User: How does an antibody grip a surface where acidic side chains, lysines and exposed isoleucines lie close together? That is the problem at this site on a Cupin 2 conserved barrel domain-containing protein from Actinomycetes.

The target is: MDKKSLTAAARQQLKLAASATSGRSSQTLYGGHTHSLRQTLIALTAGQSLAEHETHGEATLQVLTGTLILICGTNEWKGSPGDLLVIPSARHSVKAIDDAVFLLTVAK

The starting Fv is: VH: QVQLVQSGAEVKKPGASVKVSCKAFGYTFTLSRMHWVRQAPGQGLEWVGWINPSNGETNYAQKFQGRVTMTRDTSISTAYMELSRLRSDDTAVYYCARRSFGRNYLDIWGQGTMVTVSS VL: DIQMTQSPSSVSASVGDRVTIACRASESIYYALNWYQQRPGKAPQLLIYAADKRPSGVPSRFSGSGSGTDFTLTINSLQPEDFATYYCQQTFGQSHTFGGGTKLEIK

Computed backbone of the complex, before any changes:
Amino acid sequence: MDKKSLTAAARQQLKLAASATSGRSSQTLYGGHTHSLRQTLIALTAGQSLAEHETHGEATLQVLTGTLILICGTNEWKGSPGDLLVIPSARHSVKAIDDAVFLLTVAK
Amino acid sequence: QVQLVQSGAEVKKPGASVKVSCKAFGYTFTLSRMHWVRQAPGQGLEWVGWINPSNGETNYAQKFQGRVTMTRDTSISTAYMELSRLRSDDTAVYYCARRSFGRNYLDIWGQGTMVTVSS
Amino acid sequence: DIQMTQSPSSVSASVGDRVTIACRASESIYYALNWYQQRPGKAPQLLIYAADKRPSGVPSRFSGSGSGTDFTLTINSLQPEDFATYYCQQTFGQSHTFGGGTKLEIK
């Protein structure tokens, strides 16, 4: 049985993001080409964003720390710690307002 | 005891350069950006820029592009700001300020360094 | 650089009063706005971050609100130690510009 602390992993990812030129870091916690479920922990330092992309299949974004904005077209959703954002099928992006860590879950 | 200790006051003539230092104590210097903010006598706060101590990346206010250089020495946990081609309106108190880890605000400020530019 | 317009530039008030200070950005900064208090001769201190969040140790009489371009700092029931200058700061753009400040003076 595998167990991972999301609290510890989030703090580690923030440290890696703070040192990275891109201001971003990620760690796949579960998944791979033999799995239909993928869970990736992503850290963004404030002002950084994930570029627009389209997700094929279902996806959610769980905010672990910090404040972020999920943007799709003219719509935006504020994410705070403890929030779960359902990612739209259309093209979307994520922008950090302060340093943020979120768990991205993708099925398919 | 997280603190930032800055170098002493400077008096400069127009056209000269000044280099202010900011030594960090009590935290991991490379995990937090260092900002520089100035305040002319009787005036408001003016953001000058930041440096990321881990990689040396800098970001300057447009007004200071070409005149300001921010550097650091990680072996002594010290950040530097150099302002060149000084003019009288550069007279101000110059603060270094640490960005909070995990948050996008300035949580620890140095005591300030007065730079006076006069002929 | 994103311009920050802060109003009023000064205000006179009495202990116990409620005071509001406004800050407007030249373009949307979402929630990327901080408020600082500066007492005479001292370095600024953080009051509010991310538009409406109060850090530990800041009295509950201070509150922030707003998003996008329009923001407000509210001080309920002024205390003698609240007479200071207040600055907003945006952190959304590449430059982290401050507003011009609001000096709060005793009436």

Advisor: It has to accommodate both kinds of charge while covering the nonpolar patches. All structures and binding effects discussed here are computed, not measured. Numbering runs sequentially along each chain, without an antibody scheme, and the template is the best design so far.

User: Heavy R103, in CDR-H3, forms a salt bridge with target D98. What does heavy R103S do?

Advisor: The calculation disfavors it. Serine only grazes target D98 and D99, although heavy G102 gains a backbone-to-backbone hydrogen bond with D99. The short side chain probably gives up the bridge without supplying packing in its place.

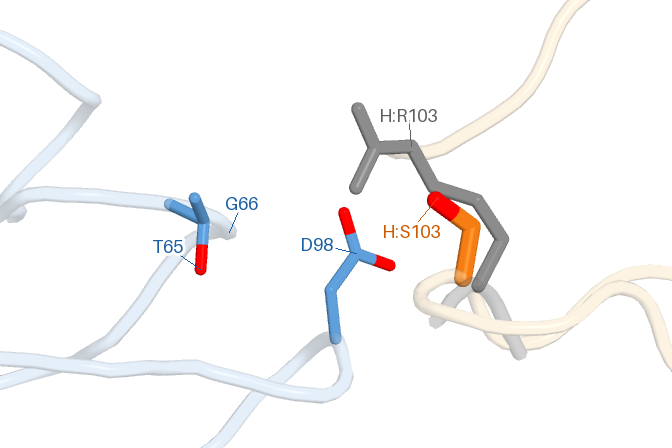
Heavy R103S is shown near target G66 and D98, with the old side chain gray, the new one orange and target residues blue. Dashes in these pictures mark polar contacts in a single prediction; the description keeps to bonds found in a majority of the models.

User: What about heavy R33Y/S54I with light Q94Y? Heavy R33 brushes target T45, heavy S54 rests against target S19, and light Q94 has no consistent partner.

Advisor: This mutant is strongly disfavored. It has no reliable predicted placement on the target, and the three mutations cannot be judged separately.

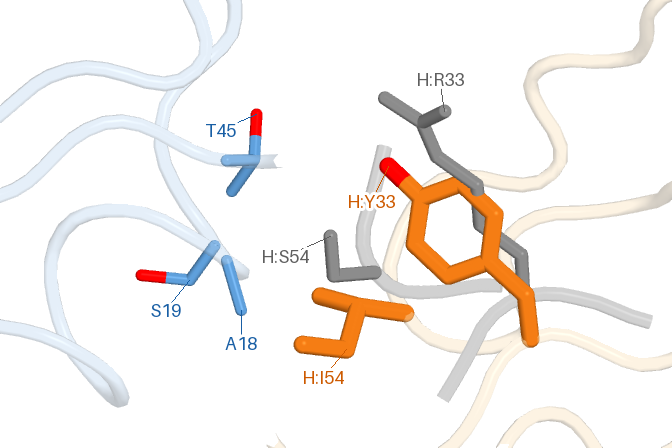
Heavy R33Y/S54I is shown with target A18, S19 and T45.

User: Suppose heavy R103E reverses the charge that pairs with target D98.

Advisor: The calculation disfavors that heavily and finds no convincing binding arrangement. A carboxylate beside target D98 and D99 would plausibly turn attraction into repulsion.

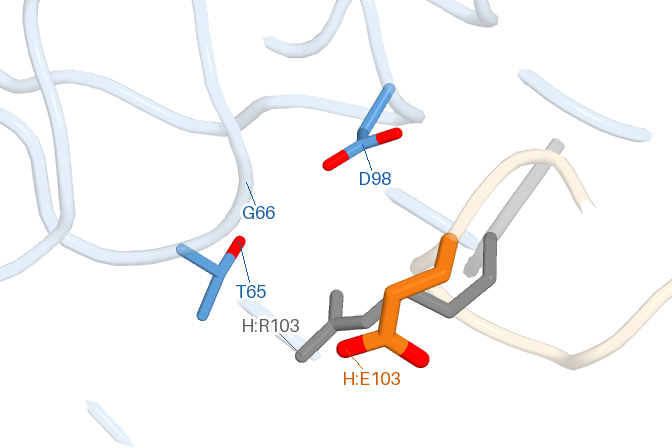
Heavy R103E is shown with target T65, G66 and D98.

User: Heavy L31 touches target K15, heavy F101 lies against target L14 and K15, and light Y30 meets target E76. How does heavy L31D/F101L with light Y30S fare?

Advisor: It is strongly disfavored, and its position on the target is uncertain. Shedding nonpolar surface in three loops at once may be the cause, but no single mutation can be blamed.

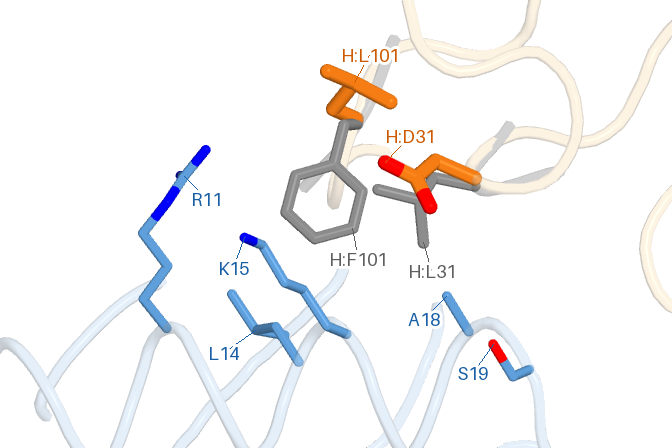
Heavy L31D/F101L is overlaid on the template's pose near target L14, K15 and A18.

User: And heavy G102Y/R103A? The glycine's backbone hydrogen-bonds to target D99, next to the arginine's bridge to target D98.

Advisor: The pair is disfavored by a wide margin, with no dependable complex to inspect. Alanine offers target D98 little, and tyrosine may restrict the loop's shape, though their effects are not separated.

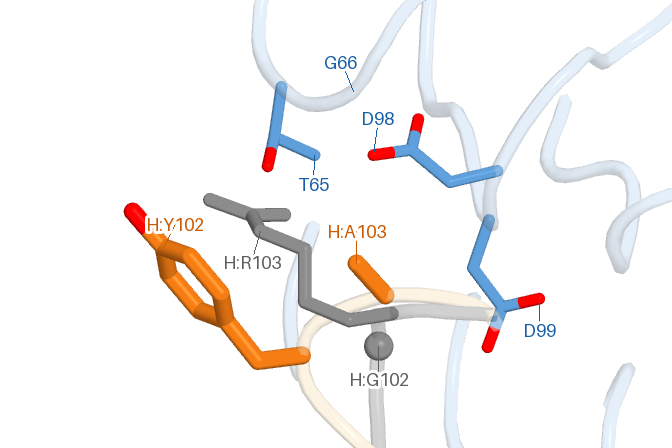
Heavy G102Y/R103A is overlaid on the template's pose near target D98 and D99.

User: Heavy S54 sits in CDR-H2 against target S19. What happens with heavy S54K?

Advisor: The calculation is essentially indifferent, so the starting design remains the template. Lysine keeps the contact with target S19, and light Y30 picks up target I71. The added charge apparently finds no partner.

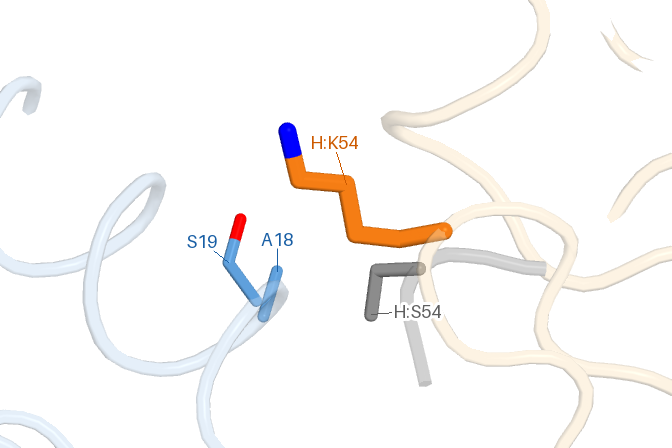
Heavy S54K is shown with target A18 and S19.

User: What does heavy F101L do alone, where the ring covers target L14 and K15?

Advisor: It is disfavored, and the antibody can no longer be placed with confidence. Leucine is also hydrophobic, so the ring's size or flatness may matter, either for contact or for shaping CDR-H3.

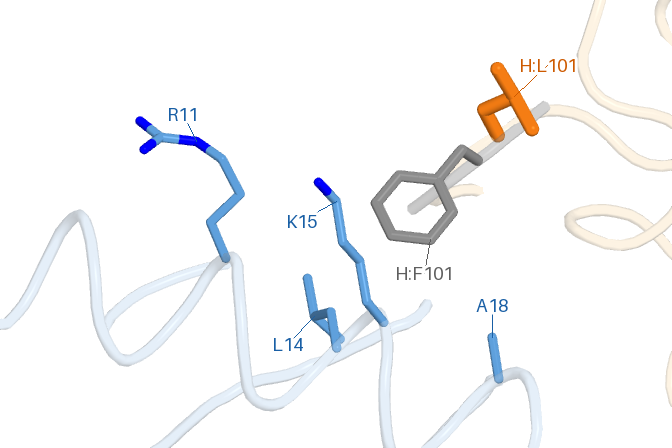
Heavy F101L is shown with target R11, L14, K15 and A18.

User: Consider heavy E57Q with light F92W. Heavy E57 just reaches target T21, while light F92, in CDR-L3, leans on target K95.

Advisor: The calculation favors this mutant, which becomes the template. Heavy Q57 still only skims target T21, but light W92 spans target K95 and I97. The larger ring covering more nonpolar surface is a likely explanation, although removing the heavy-chain charge could also contribute.

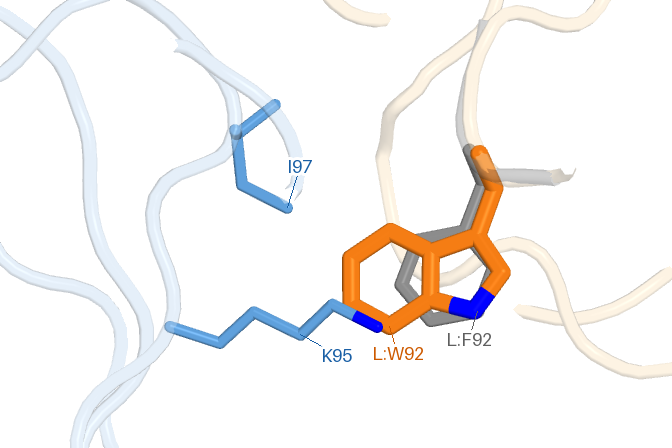
Light F92W is shown with target K95 and I97.

User: In this template, heavy N55 hydrogen-bonds to the backbone of target S19, heavy G102 bonds to target D99, and light W92 covers target K95 and I97. What about heavy N55K/G102Y with light W92E?

Advisor: That combination is disfavored. Light E92 forms a salt bridge with target K95, which light Y30 also reaches, but leaves target I97. Both heavy-chain hydrogen bonds disappear, and heavy Y102 takes over target L14 from heavy F101. The new charge pair seems insufficient to repay those losses.

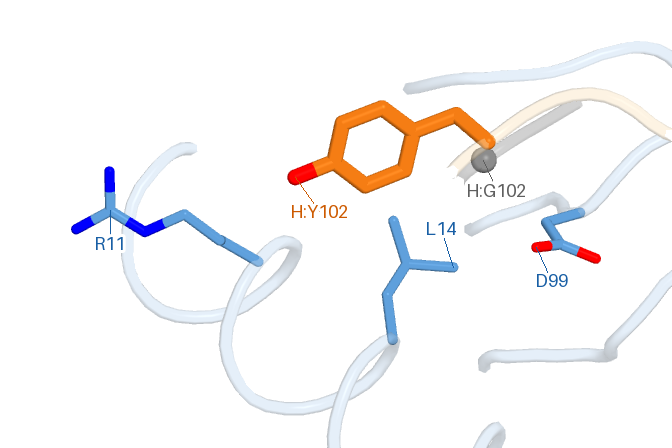
Heavy G102Y is shown with target R11, L14 and D99.

User: Light D52, in CDR-L2, hardly reaches target K78. How does light D52E compare?

Advisor: It comes out about even and is not kept. The longer acid bridges to target K78, while light K53 is no longer close to that like charge and hydrogen-bonds to target T67. These attractive-looking contacts do not explain the flat result.

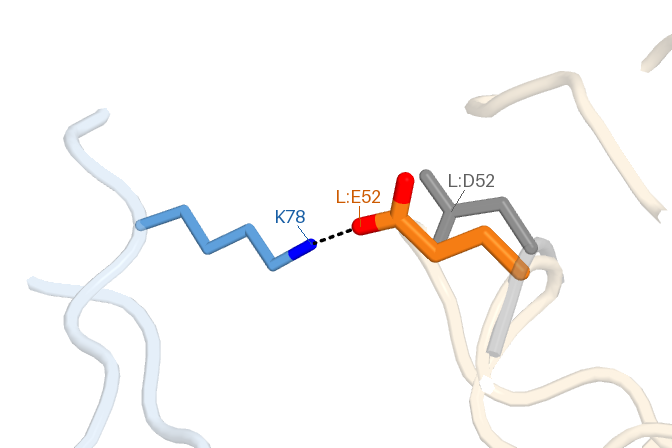
Light D52E is shown with target K78.

User: Take heavy R99Y/G102Y with light W92Q. Heavy R99 makes a salt bridge to target D99, heavy G102 hydrogen-bonds to it, and light W92 lies over target K95 and I97.

Advisor: The calculation strongly disfavors it and yields no trustworthy pose. Disturbing both links to target D99 while removing the light-chain ring probably leaves too little anchoring.

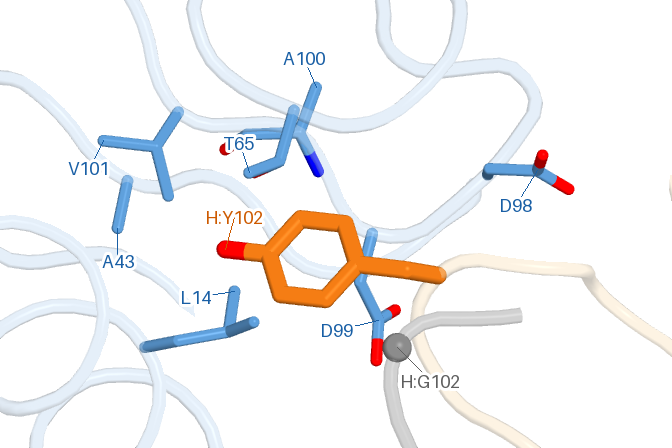
Heavy G102Y is overlaid on the template's pose near target L14, D98 and D99.

User: What of heavy S54I/R103I with light Y30S? The old residues respectively touch target S19, bridge to target D98 and rest on target E76.

Advisor: This one is favored and becomes the template. Heavy I54 contacts target A18 and S19, heavy I103 lies against target D98, and light S30 hydrogen-bonds to target E76. Heavy N104 gains a bond to the backbone of target I97, and light W92 reaches target I69. Heavy G102 switches its bond to the backbone of target D99, while heavy F101 leaves target L14 and K15.

Packing and hydrogen bonds together appear to outweigh the lost salt bridge, though no mutation is isolated. Heavy S54I and light Y30S both occur in strongly disfavored mutants too, so a poor combination need not condemn its members.

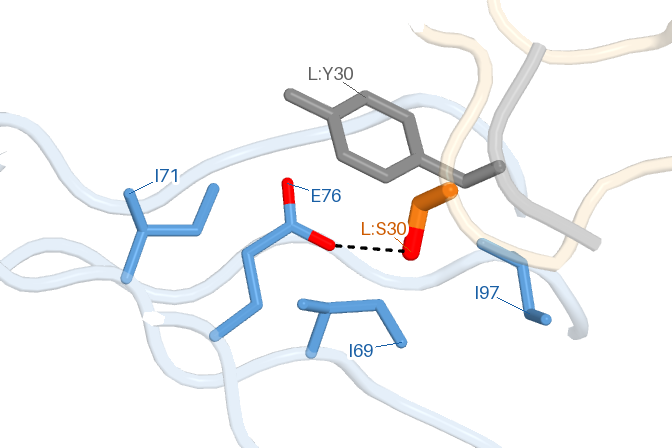
Light Y30S is shown with target I69, I71, E76 and I97.

User: Heavy R99 still pairs with target D99. What does heavy R99K change?

Advisor: The calculation favors lysine, and the mutation carries forward. The salt bridge persists, heavy G102 adds a bond to target D99, heavy R33 bonds to the backbone of target A46, and light Y49 meets target D98. Meanwhile, CDR-H2 loses contacts with target A18 and T21. The smaller charged group may let the antibody settle more closely around the acidic patch.

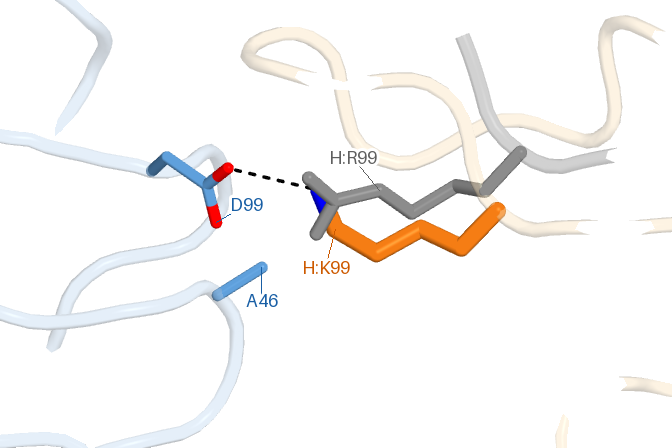
Heavy R99K is shown with target A46 and D99.

User: How about light I29V/D52E/P55H? Light D52 now bridges to target K78, and the other two make no lasting contact.

Advisor: There is no clear preference, so the template stays. Glutamate keeps the bridge, and light V29 and H55 remain without steady partners. Light Y49 loses target D98 and light A50 loses its hydrogen bond to target K78, apparently at little net cost.

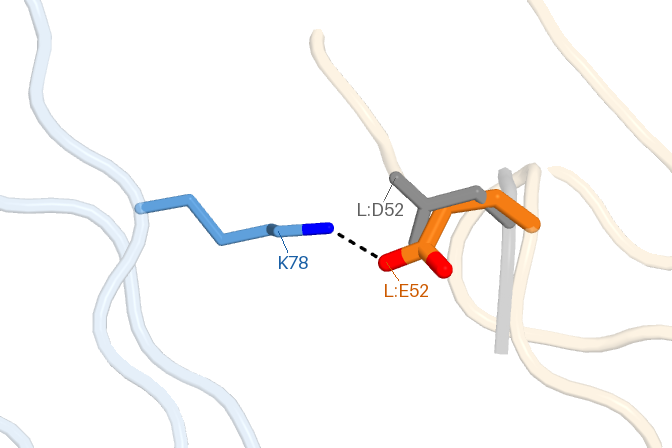
Light D52E is shown beside target K78.

User: And heavy F101L/I103R with light W92F? Heavy F101 and I103 now only brush target D99 and D98, respectively. Light W92 covers target K95 and I97, and its backbone bonds to K95.

Advisor: The mutant is sharply disfavored. Heavy R103 restores the bridge to target D98 and CDR-H2 regains hydrogen bonds, but the pose shifts. Light F92 loses target I97, heavy N104 loses its bonds to target I97 and D98, and light K53 approaches the like charge of target K78. Heavy L101 has no stable contact. The recovered bridge probably cannot offset this wider rearrangement.

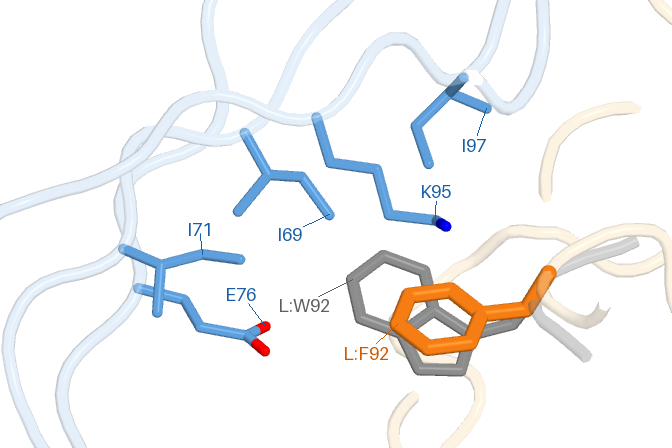
Light W92F is shown with target I69, K95 and I97.

User: Which design comes out best overall?

Advisor: It is the one carrying heavy S54I/E57Q/R99K/R103I and light Y30S/F92W. The calculation strongly favors it over the start and predicts its interface with confidence.

Its sequence is: VH: QVQLVQSGAEVKKPGASVKVSCKAFGYTFTLSRMHWVRQAPGQGLEWVGWINPINGQTNYAQKFQGRVTMTRDTSISTAYMELSRLRSDDTAVYYCARKSFGINYLDIWGQGTMVTVSS VL: DIQMTQSPSSVSASVGDRVTIACRASESISYALNWYQQRPGKAPQLLIYAADKRPSGVPSRFSGSGSGTDFTLTINSLQPEDFATYYCQQTWGQSHTFGGGTKLEIK

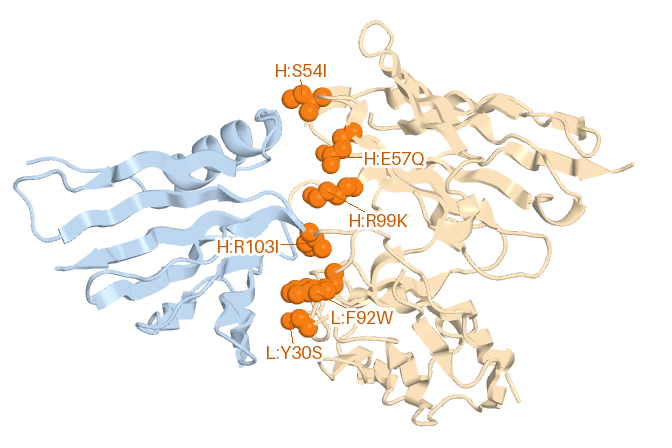
The whole final complex is shown with the target pale blue, the binder pale orange and side chains that differ from the start as orange spheres.

User: What does this target want from a binder?

Advisor: At the acidic patch, the predictions favor a positive side chain at heavy 99 facing target D99, with lysine preferred to arginine. Heavy G102 and N104 supply hydrogen bonds along target I97 to D99. Heavy 103 can be isoleucine in a suitable combination, whereas serine and especially glutamate are disfavored against arginine.

Elsewhere, the favored combinations put tryptophan at light 92 over target K95 and I97, a small hydroxyl side chain at light 30 beside target E76, and isoleucine at heavy 54 against target S19. Light Y31 covers target I69 and K78, and either acid at light 52 can pair with that lysine.

The predictions argue against leucine at heavy 101, and every mutant with tyrosine at heavy 102 is disfavored, though that mutation never appears alone. They also caution against gaining a salt bridge at the expense of the surrounding packing and backbone hydrogen bonds.